Mutating a minibinder against a phage virion morphogenesis protein

The target is a phage virion morphogenesis protein from an unclassified Acinetobacter.

Target sequence: MKTYFDLSDEAEKKLNKIMQFVEGSQRQLLNIIGSVLTQEINVCFVSARDPWGTAWKPLKVRKGQPLRDKGHLKASINYQVYPDYVEIGSGVGAGTNLKYAPYHQFGFSRNVEAHTKDIYFKLNRDGTVGHRFVKKSKSDFAQSVNVKAHTIVVSARPFLPINQEKQVVMPQSWNQAIIHNIRNFIEGGL

Starting binder: MKIKVKEEDILRLRFDDSLEFIAEELIKEKEKIGFPKNIIEELKKEIKDPRKRSIVLSFLLSI

Structure prediction before any mutation:
Amino acid sequence: MKTYFDLSDEAEKKLNKIMQFVEGSQRQLLNIIGSVLTQEINVCFVSARDPWGTAWKPLKVRKGQPLRDKGHLKASINYQVYPDYVEIGSGVGAGTNLKYAPYHQFGFSRNVEAHTKDIYFKLNRDGTVGHRFVKKSKSDFAQSVNVKAHTIVVSARPFLPINQEKQVVMPQSWNQAIIHNIRNFIEGGL
Amino acid sequence: MKIKVKEEDILRLRFDDSLEFIAEELIKEKEKIGFPKNIIEELKKEIKDPRKRSIVLSFLLSI
């Protein structure tokens, strides 16, 4: 018995019971942590806020942009328990690995140099040039346009408690949720 | 808590680190309610030893 454990016989029995339960519950304790963290991550998507409470910047609406579709990324979040650890994130376990998940989390900035690109048109049946862009494979004409140098910026919209220095910084509310659920599990099993 | 970043977007948490984390949070709770400073300091030392984490956690949960 350690010096700060001056316990009665009844308290010692309670301590031993809890200790045996904790040591026998490794898989379930990891499962609770994985489940709670997955739930907290999902709350970020529902609330459009990062783990620390800061609202994500709204996206400008652009057609066909998969980074706007938070439903696919949210659905890819899962956890997997292993004998000695748990993993949580996009594409974990049976989850689909979405390659854009790091860009959603950390943001992205890229300078694009001036360049040209082709845009494609189709002839009308009367031989005039249509005013609608078409796919290259369906086109009759290509027109080169100049694109000025510009910067692409995608703002970070974090859903993991990982800062820009790639360090884990758990919100206290997430820590408290883990503790709450572990207490409930232990109390329910005694 | 000692959560590791496996890749840019995956967290990994080892069981022994989870016991240390839980114990650390429970020690903070006891510190807030005014447990003796010498007991708090001893508990903080003992959770660093993986062999003692289970019994320290069990003690913290029993009180």

All structures and binding outcomes here are computed predictions, and none has been checked by experiment.

1. Binder Phe15 to Ala with Glu29 to Arg: predicted to be a far worse binder. No reliable pose emerges. Alanine lacks the ring that lies against target Gln26, Leu29 and Leu30, while arginine puts a like charge where Glu29 pairs with target Arg183. Either could be responsible.

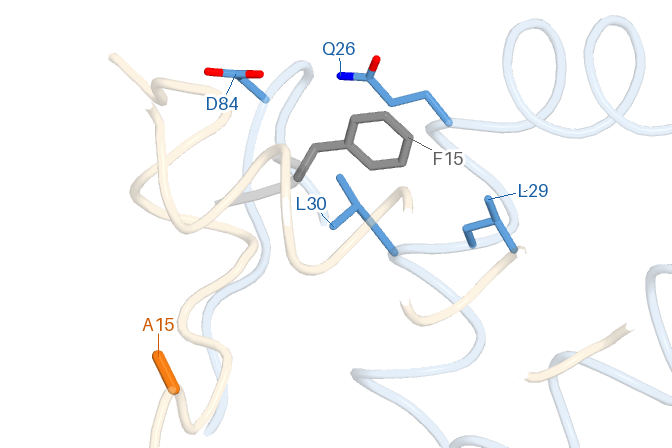
Phe15 to Ala, overlaid on the earlier pose, with the old side chain gray, the new one orange and target Gln26, Leu29, Leu30 and Asp84 blue. Throughout, dashed lines are the polar contacts of just the one model drawn; some don't hold up in repeat predictions, and the text doesn't count them.

2. In this model, Ile10 to Trp and Leu26 to Glu appear to leave the binder much worse at binding. Again it cannot be placed with confidence. Binder Ile10, on the second strand, rests against target Glu87 and Val92, whereas Leu26, on the binder's first helix, only grazes the target. Tryptophan may fit poorly, but there are no new contacts to judge by.

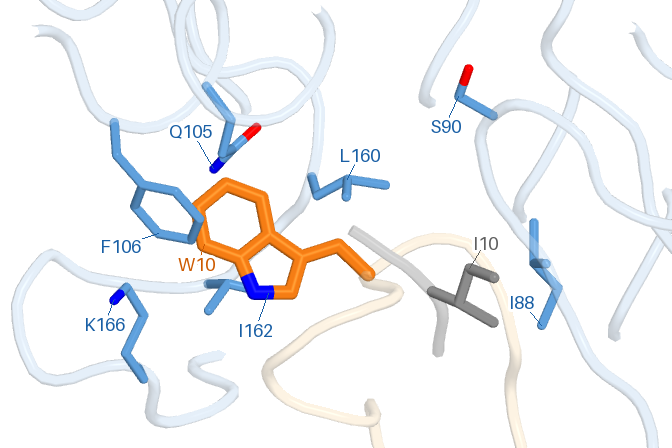
Ile10 to Trp, overlaid on the earlier pose, near target Ile88, Ser90 and Phe106.

3. When introduced into the binder, Asp9 to Asn and Ser58 to Ala are predicted to improve binding greatly. On the second strand, residue 9 exchanges contact with target Pro102 for hydrogen bonds to the backbone of target Ser90. On the third helix, residue 58 gives up a hydrogen bond but adds target Leu15 to its packing against Ile18 and Met19, a nonpolar patch that plausibly prefers alanine. This variant becomes the current lead.

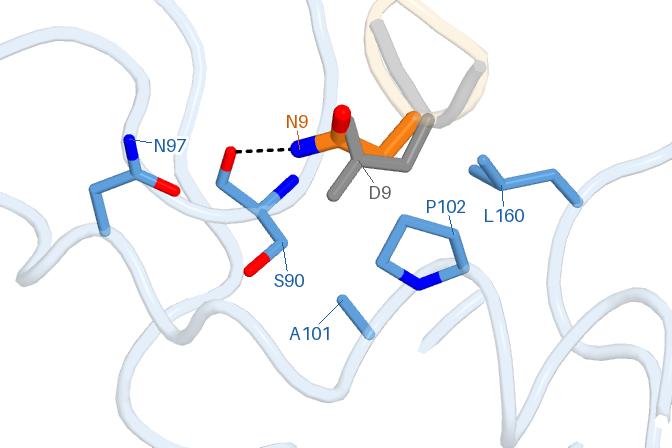
Asp9 to Asn beside target Ser90, Ala101 and Pro102.

4. Under Glu8 to Asp and Ser54 to Leu, the interface is expected to become stronger. The binder's loop residue Asp8 keeps the salt bridge to target Lys166 and adds packing against it and Pro102. Where binder Ser54 meets only target Glu23, leucine also reaches Met19 and Val22, probably burying more of that helix's greasy face. Both mutations are kept.

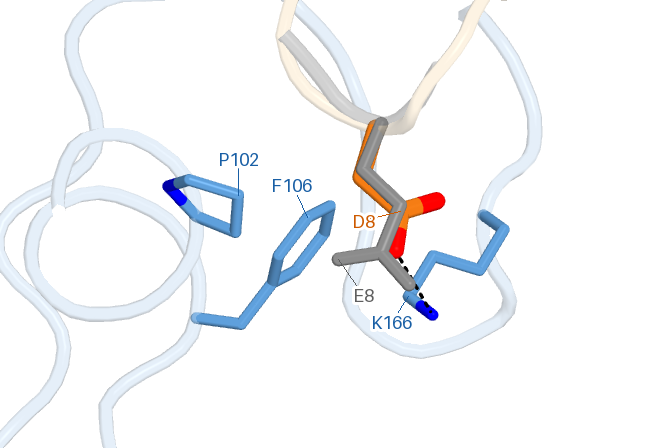
Glu8 to Asp among target Pro102, Phe106 and Lys166.

5. Ile3 to Val with Ser62 to Thr: a much poorer binder, by prediction. One carbon shorter, binder Val3 still touches target Val168 but misses Met170. Near the binder's other end, Thr62 retains little of serine's contact with target Lys14. Binder Leu13 also leaves target Ile33, so several small losses may be adding up.

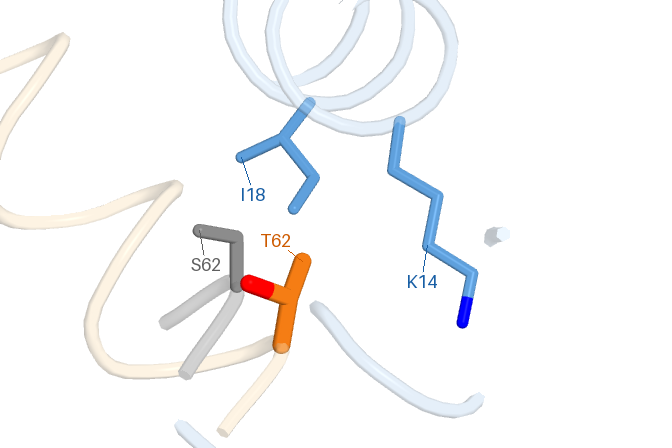
Ser62 to Thr near target Lys14 and Ile18.

6. As modelled, Asn9 to Arg and Glu46 to Gly leave the binder far worse at engaging the target. Binder Arg9 loses the hydrogen bonds to target Ser90 and lies against Lys99 and Pro102 in a different pose. Glu46 hardly contacts the target, although glycine could loosen the binder's second helix.

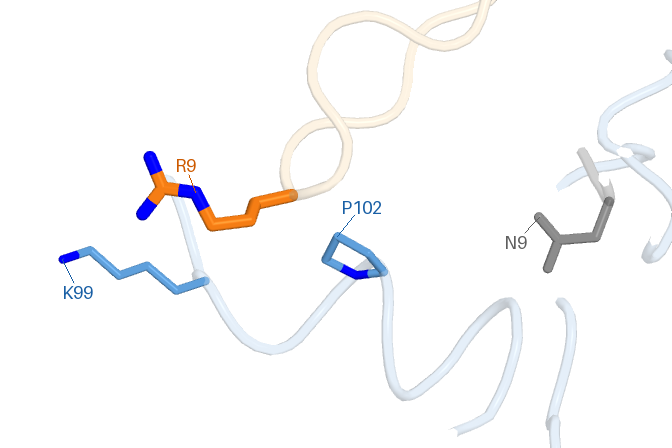
Asn9 to Arg near target Lys99 and Pro102, with the old binder overlaid on the new pose.

7. Introduced together, Asn9 to Asp, Phe21 to Glu, Glu29 to Ile and Leu61 to Phe severely impair predicted binding. There is no trustworthy pose to inspect. Likely liabilities include a charge where binder Phe21 meets target Asn175 and Ile178, and removal of the acid that pairs with target Arg183, but the four effects cannot be separated.

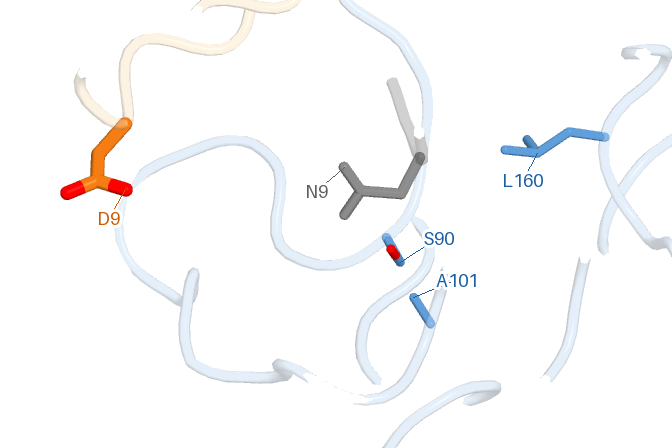
Asn9 to Asp, overlaid on the earlier pose, near target Ser90, Ala101 and Leu160.

8. With Ile10 to Tyr and Phe15 to Lys, the computed interface is about as strong as before. Binder Tyr10 keeps target Glu87 and Val92 and adds Gly89. Binder Lys15 loses target Leu29 but still lies along Gln26 and Leu30, and forms a salt bridge with Asp84. Its long aliphatic stem may partly replace the ring. The current lead stands.

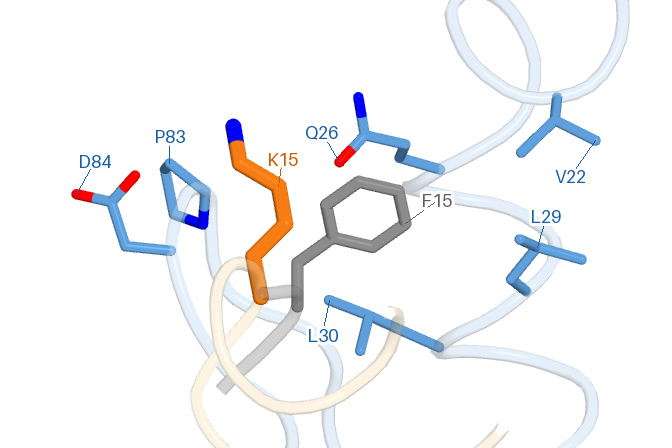
Phe15 to Lys beside target Gln26, Leu29, Leu30 and Asp84.

9. Leu11 to Lys, Leu13 to Phe, Phe15 to Met and Ser62 to Leu: expected to bind far worse. The strand pairing slips by two residues, so target Ile88 bonds to binder residue 13 instead of 11, and target Val86 to 15 instead of 13. Lysine may be avoiding leucine's nonpolar site at target Pro161 and Ile162. New packing, including binder Leu62 against target Ile186, does not compensate.

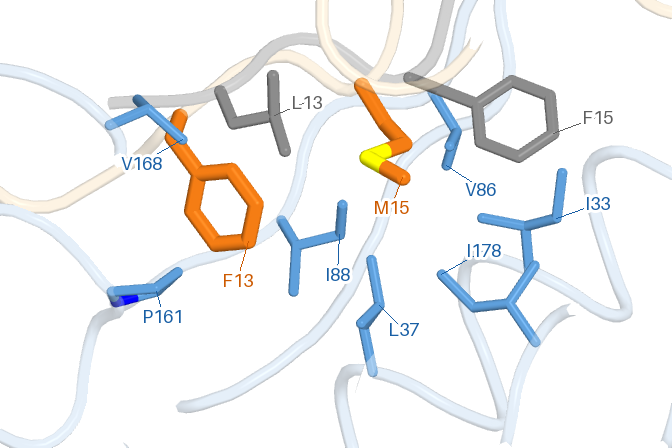
Leu13 to Phe and Phe15 to Met near target Leu37, Val86 and Ile88, with the old binder overlaid on the new pose.

10. In the model, Leu11 to Phe and Leu26 to Glu seem to make the binder worse at binding. Binder Phe11 gains target Leu37, Ile88 and Val168, and binder Glu26 pairs with target Arg183. However, binder Ile3 loses target Met170, and binder Glu25 loses its hydrogen bond to target Asn175. Accommodating the new side chains may cost contacts elsewhere.

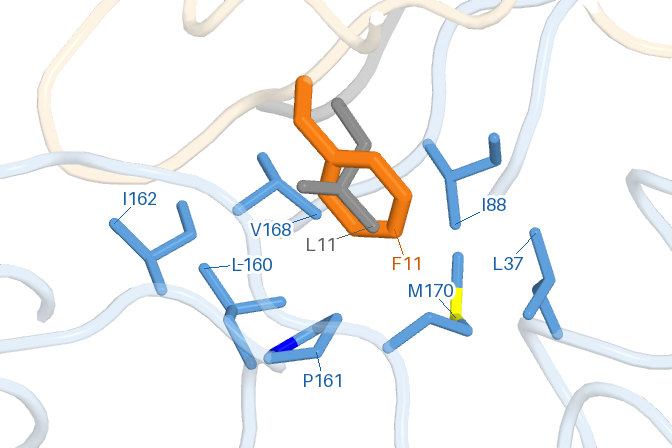
Leu11 to Phe among target Leu37, Ile88, Pro161, Ile162 and Val168.

11. Placed in the current lead, Val5 to Asn and Leu54 to Lys are predicted to weaken binding sharply. Residue 5, on the binder's first strand, lets go of target Ile162. Binder Lys54 keeps target Glu23 but loses Met19 and Val22, and the pose shifts. Both mutations offer polar groups to nonpolar surfaces, a likely cause.

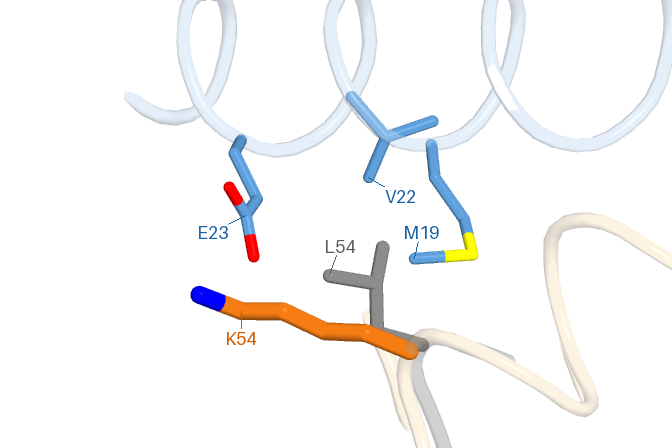
Leu54 to Lys beside target Met19, Val22 and Glu23.

12. Under Phe21 to Asn and Ile22 to Pro, the modelled interface becomes much weaker. Binder Asn21 loses the ring's contacts with target Asn175 and Ile178, while binder Pro22 holds target Ile179 but not Ile182. Proline may also distort the binder's first helix, consistent with a shift in pose.

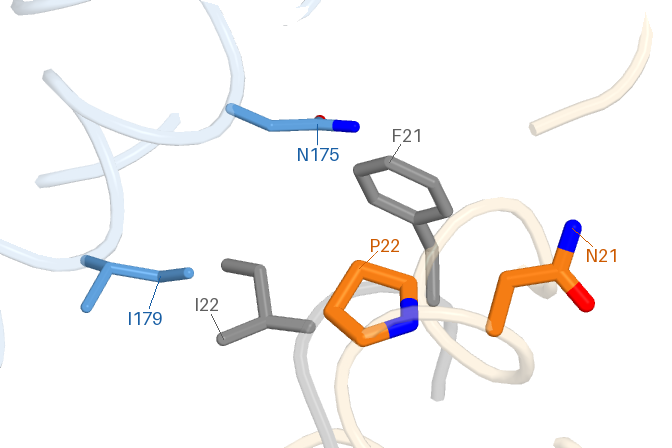
Phe21 to Asn and Ile22 to Pro near target Asn175 and Ile179, with the old binder overlaid on the new pose.

13. Leu13 to Val, Ser18 to Ile, Leu61 to Tyr and Ser62 to Thr: predicted to be a better binder. Binder Val13 preserves the strand pairing and contact with target Ile33, which the binder's new Ile18 now also covers. Binder Tyr61 keeps target Ile18 and Ile186, reaches Leu190 and hydrogen-bonds to Glu187, a mixed surface that seems suited to a ring with a polar tip. Binder Thr62 moves from target Lys14 to Ala11. The gain comes despite binder Asn9 losing hydrogen bonds to target Ser90. No single mutation can be credited, and all four are carried forward.

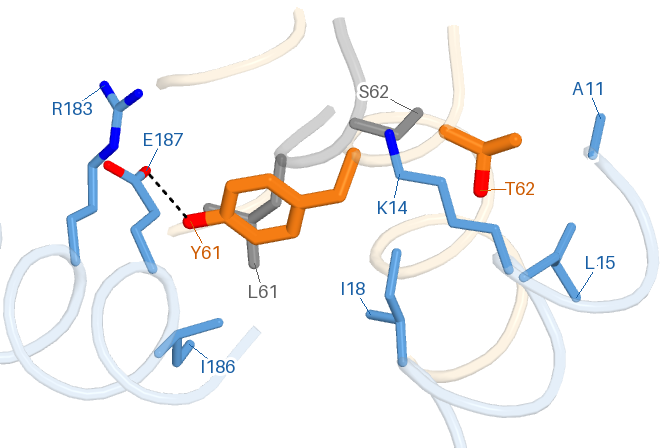
Leu61 to Tyr and Ser62 to Thr near target Ala11, Ile18, Ile186 and Glu187.

14. In this model, Leu11 to Val and Glu46 to Pro appear to give poorer binding. Binder Val11 keeps its backbone bond to target Ile88 but falls short of Pro161. Binder Pro46 has no lasting target contact, so any harm from it is probably indirect, through strain in the second helix.

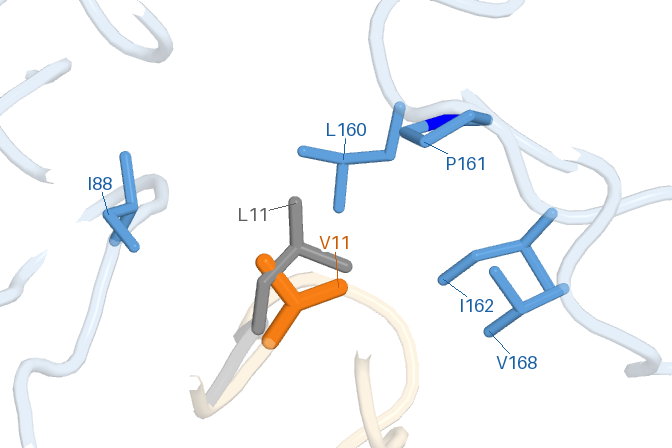
Leu11 to Val among target Ile88, Pro161 and Ile162.

15. When made in the binder, Ile18 to Val and Phe59 to Gln have little effect on predicted binding. Binder Val18 still reaches target Ile33, while binder Gln59 keeps target Leu15 but releases Phe5 and Leu7. Those loop contacts may matter little, or gains elsewhere may offset them. Neither mutation is kept.

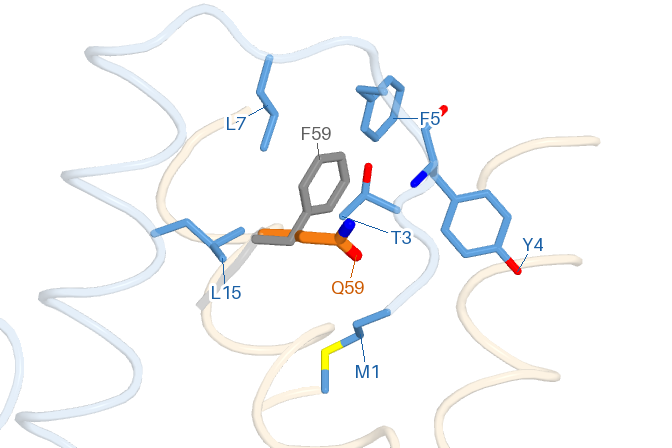
Phe59 to Gln near target Phe5, Leu7 and Leu15.

16. With Ile10 to Lys and Ile22 to Pro, the interface is expected to become far weaker. Binder Lys10 touches target Val92 but loses Glu87, despite their opposite charges. Binder Pro22 again loses target Ile182, binder Phe21 leaves target Ile178, and the pose moves, suggesting a disturbed first helix.

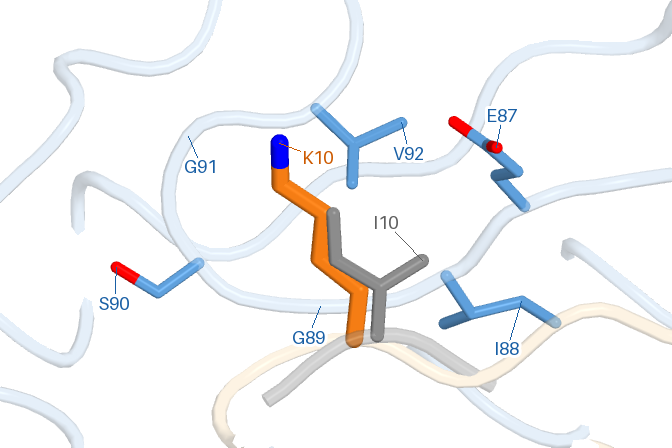
Ile10 to Lys beside target Glu87, Gly89 and Val92.

17. Asn9 to Tyr, Asn38 to Glu, Leu54 to Lys and Ala58 to Ser: a worse binder, as computed. Binder Tyr9 settles against target Ala101 and Pro102, and binder Glu38 makes no stable contact. Binder Lys54 again sheds target Met19 and Val22, while binder Ser58 regains its hydrogen bond but loses target Leu15. Thinner packing along the binder's third helix is a plausible explanation.

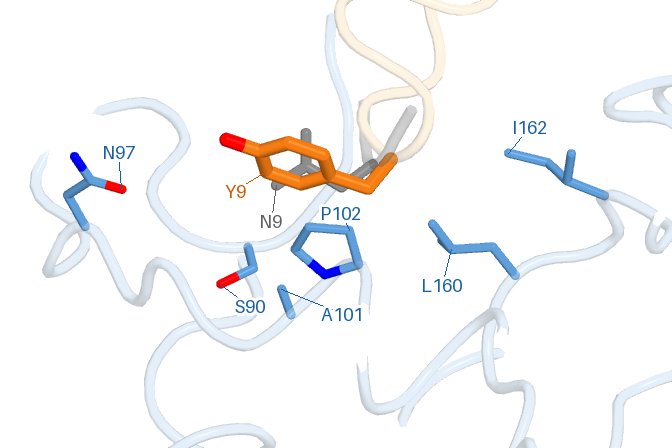
Asn9 to Tyr near target Ser90, Ala101 and Pro102.

The best design comes from step 13, includes the mutations of steps 3 and 4, and is predicted to bind far better than the start, with a confidently modelled interface.

Final binder: MKIKVKEDNILRVRFDDILEFIAEELIKEKEKIGFPKNIIEELKKEIKDPRKRLIVLAFLYTI

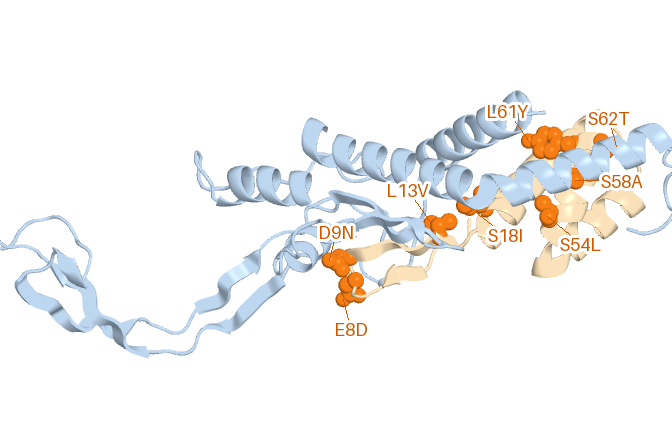
The final complex, with the target pale blue, the binder pale orange and side chains that differ from the start as orange spheres.

The predictions favor a binder strand whose residues 11, 13 and 15 pair with the backbone of target Ile88, Val86 and Asp84. Leucine fares best at binder position 11, aliphatic side chains at 13 and 18 cover target Ile33, and binder position 15 appears to accept phenylalanine or lysine. Nonpolar binder residues at 3 and 5 meet target Val168, Met170 and Ile162. Around these, binder Lys6, Arg12 and Arg14 complement target Glu87 and Asp84, and binder acids at 8 and 29 pair with target Lys166 and Arg183.

On the binder's helices, the predictions favor large hydrophobic residues at 21 and 22, leucine at 54, alanine at 58 and tyrosine at 61, all facing largely nonpolar patches on the target's helices. They disfavor proline or glycine within the binder's helices, polar replacements at 5, 11, 21 or 54, and loss of the acid at 29. Because the mutations always come in groups, each of these preferences remains an inference.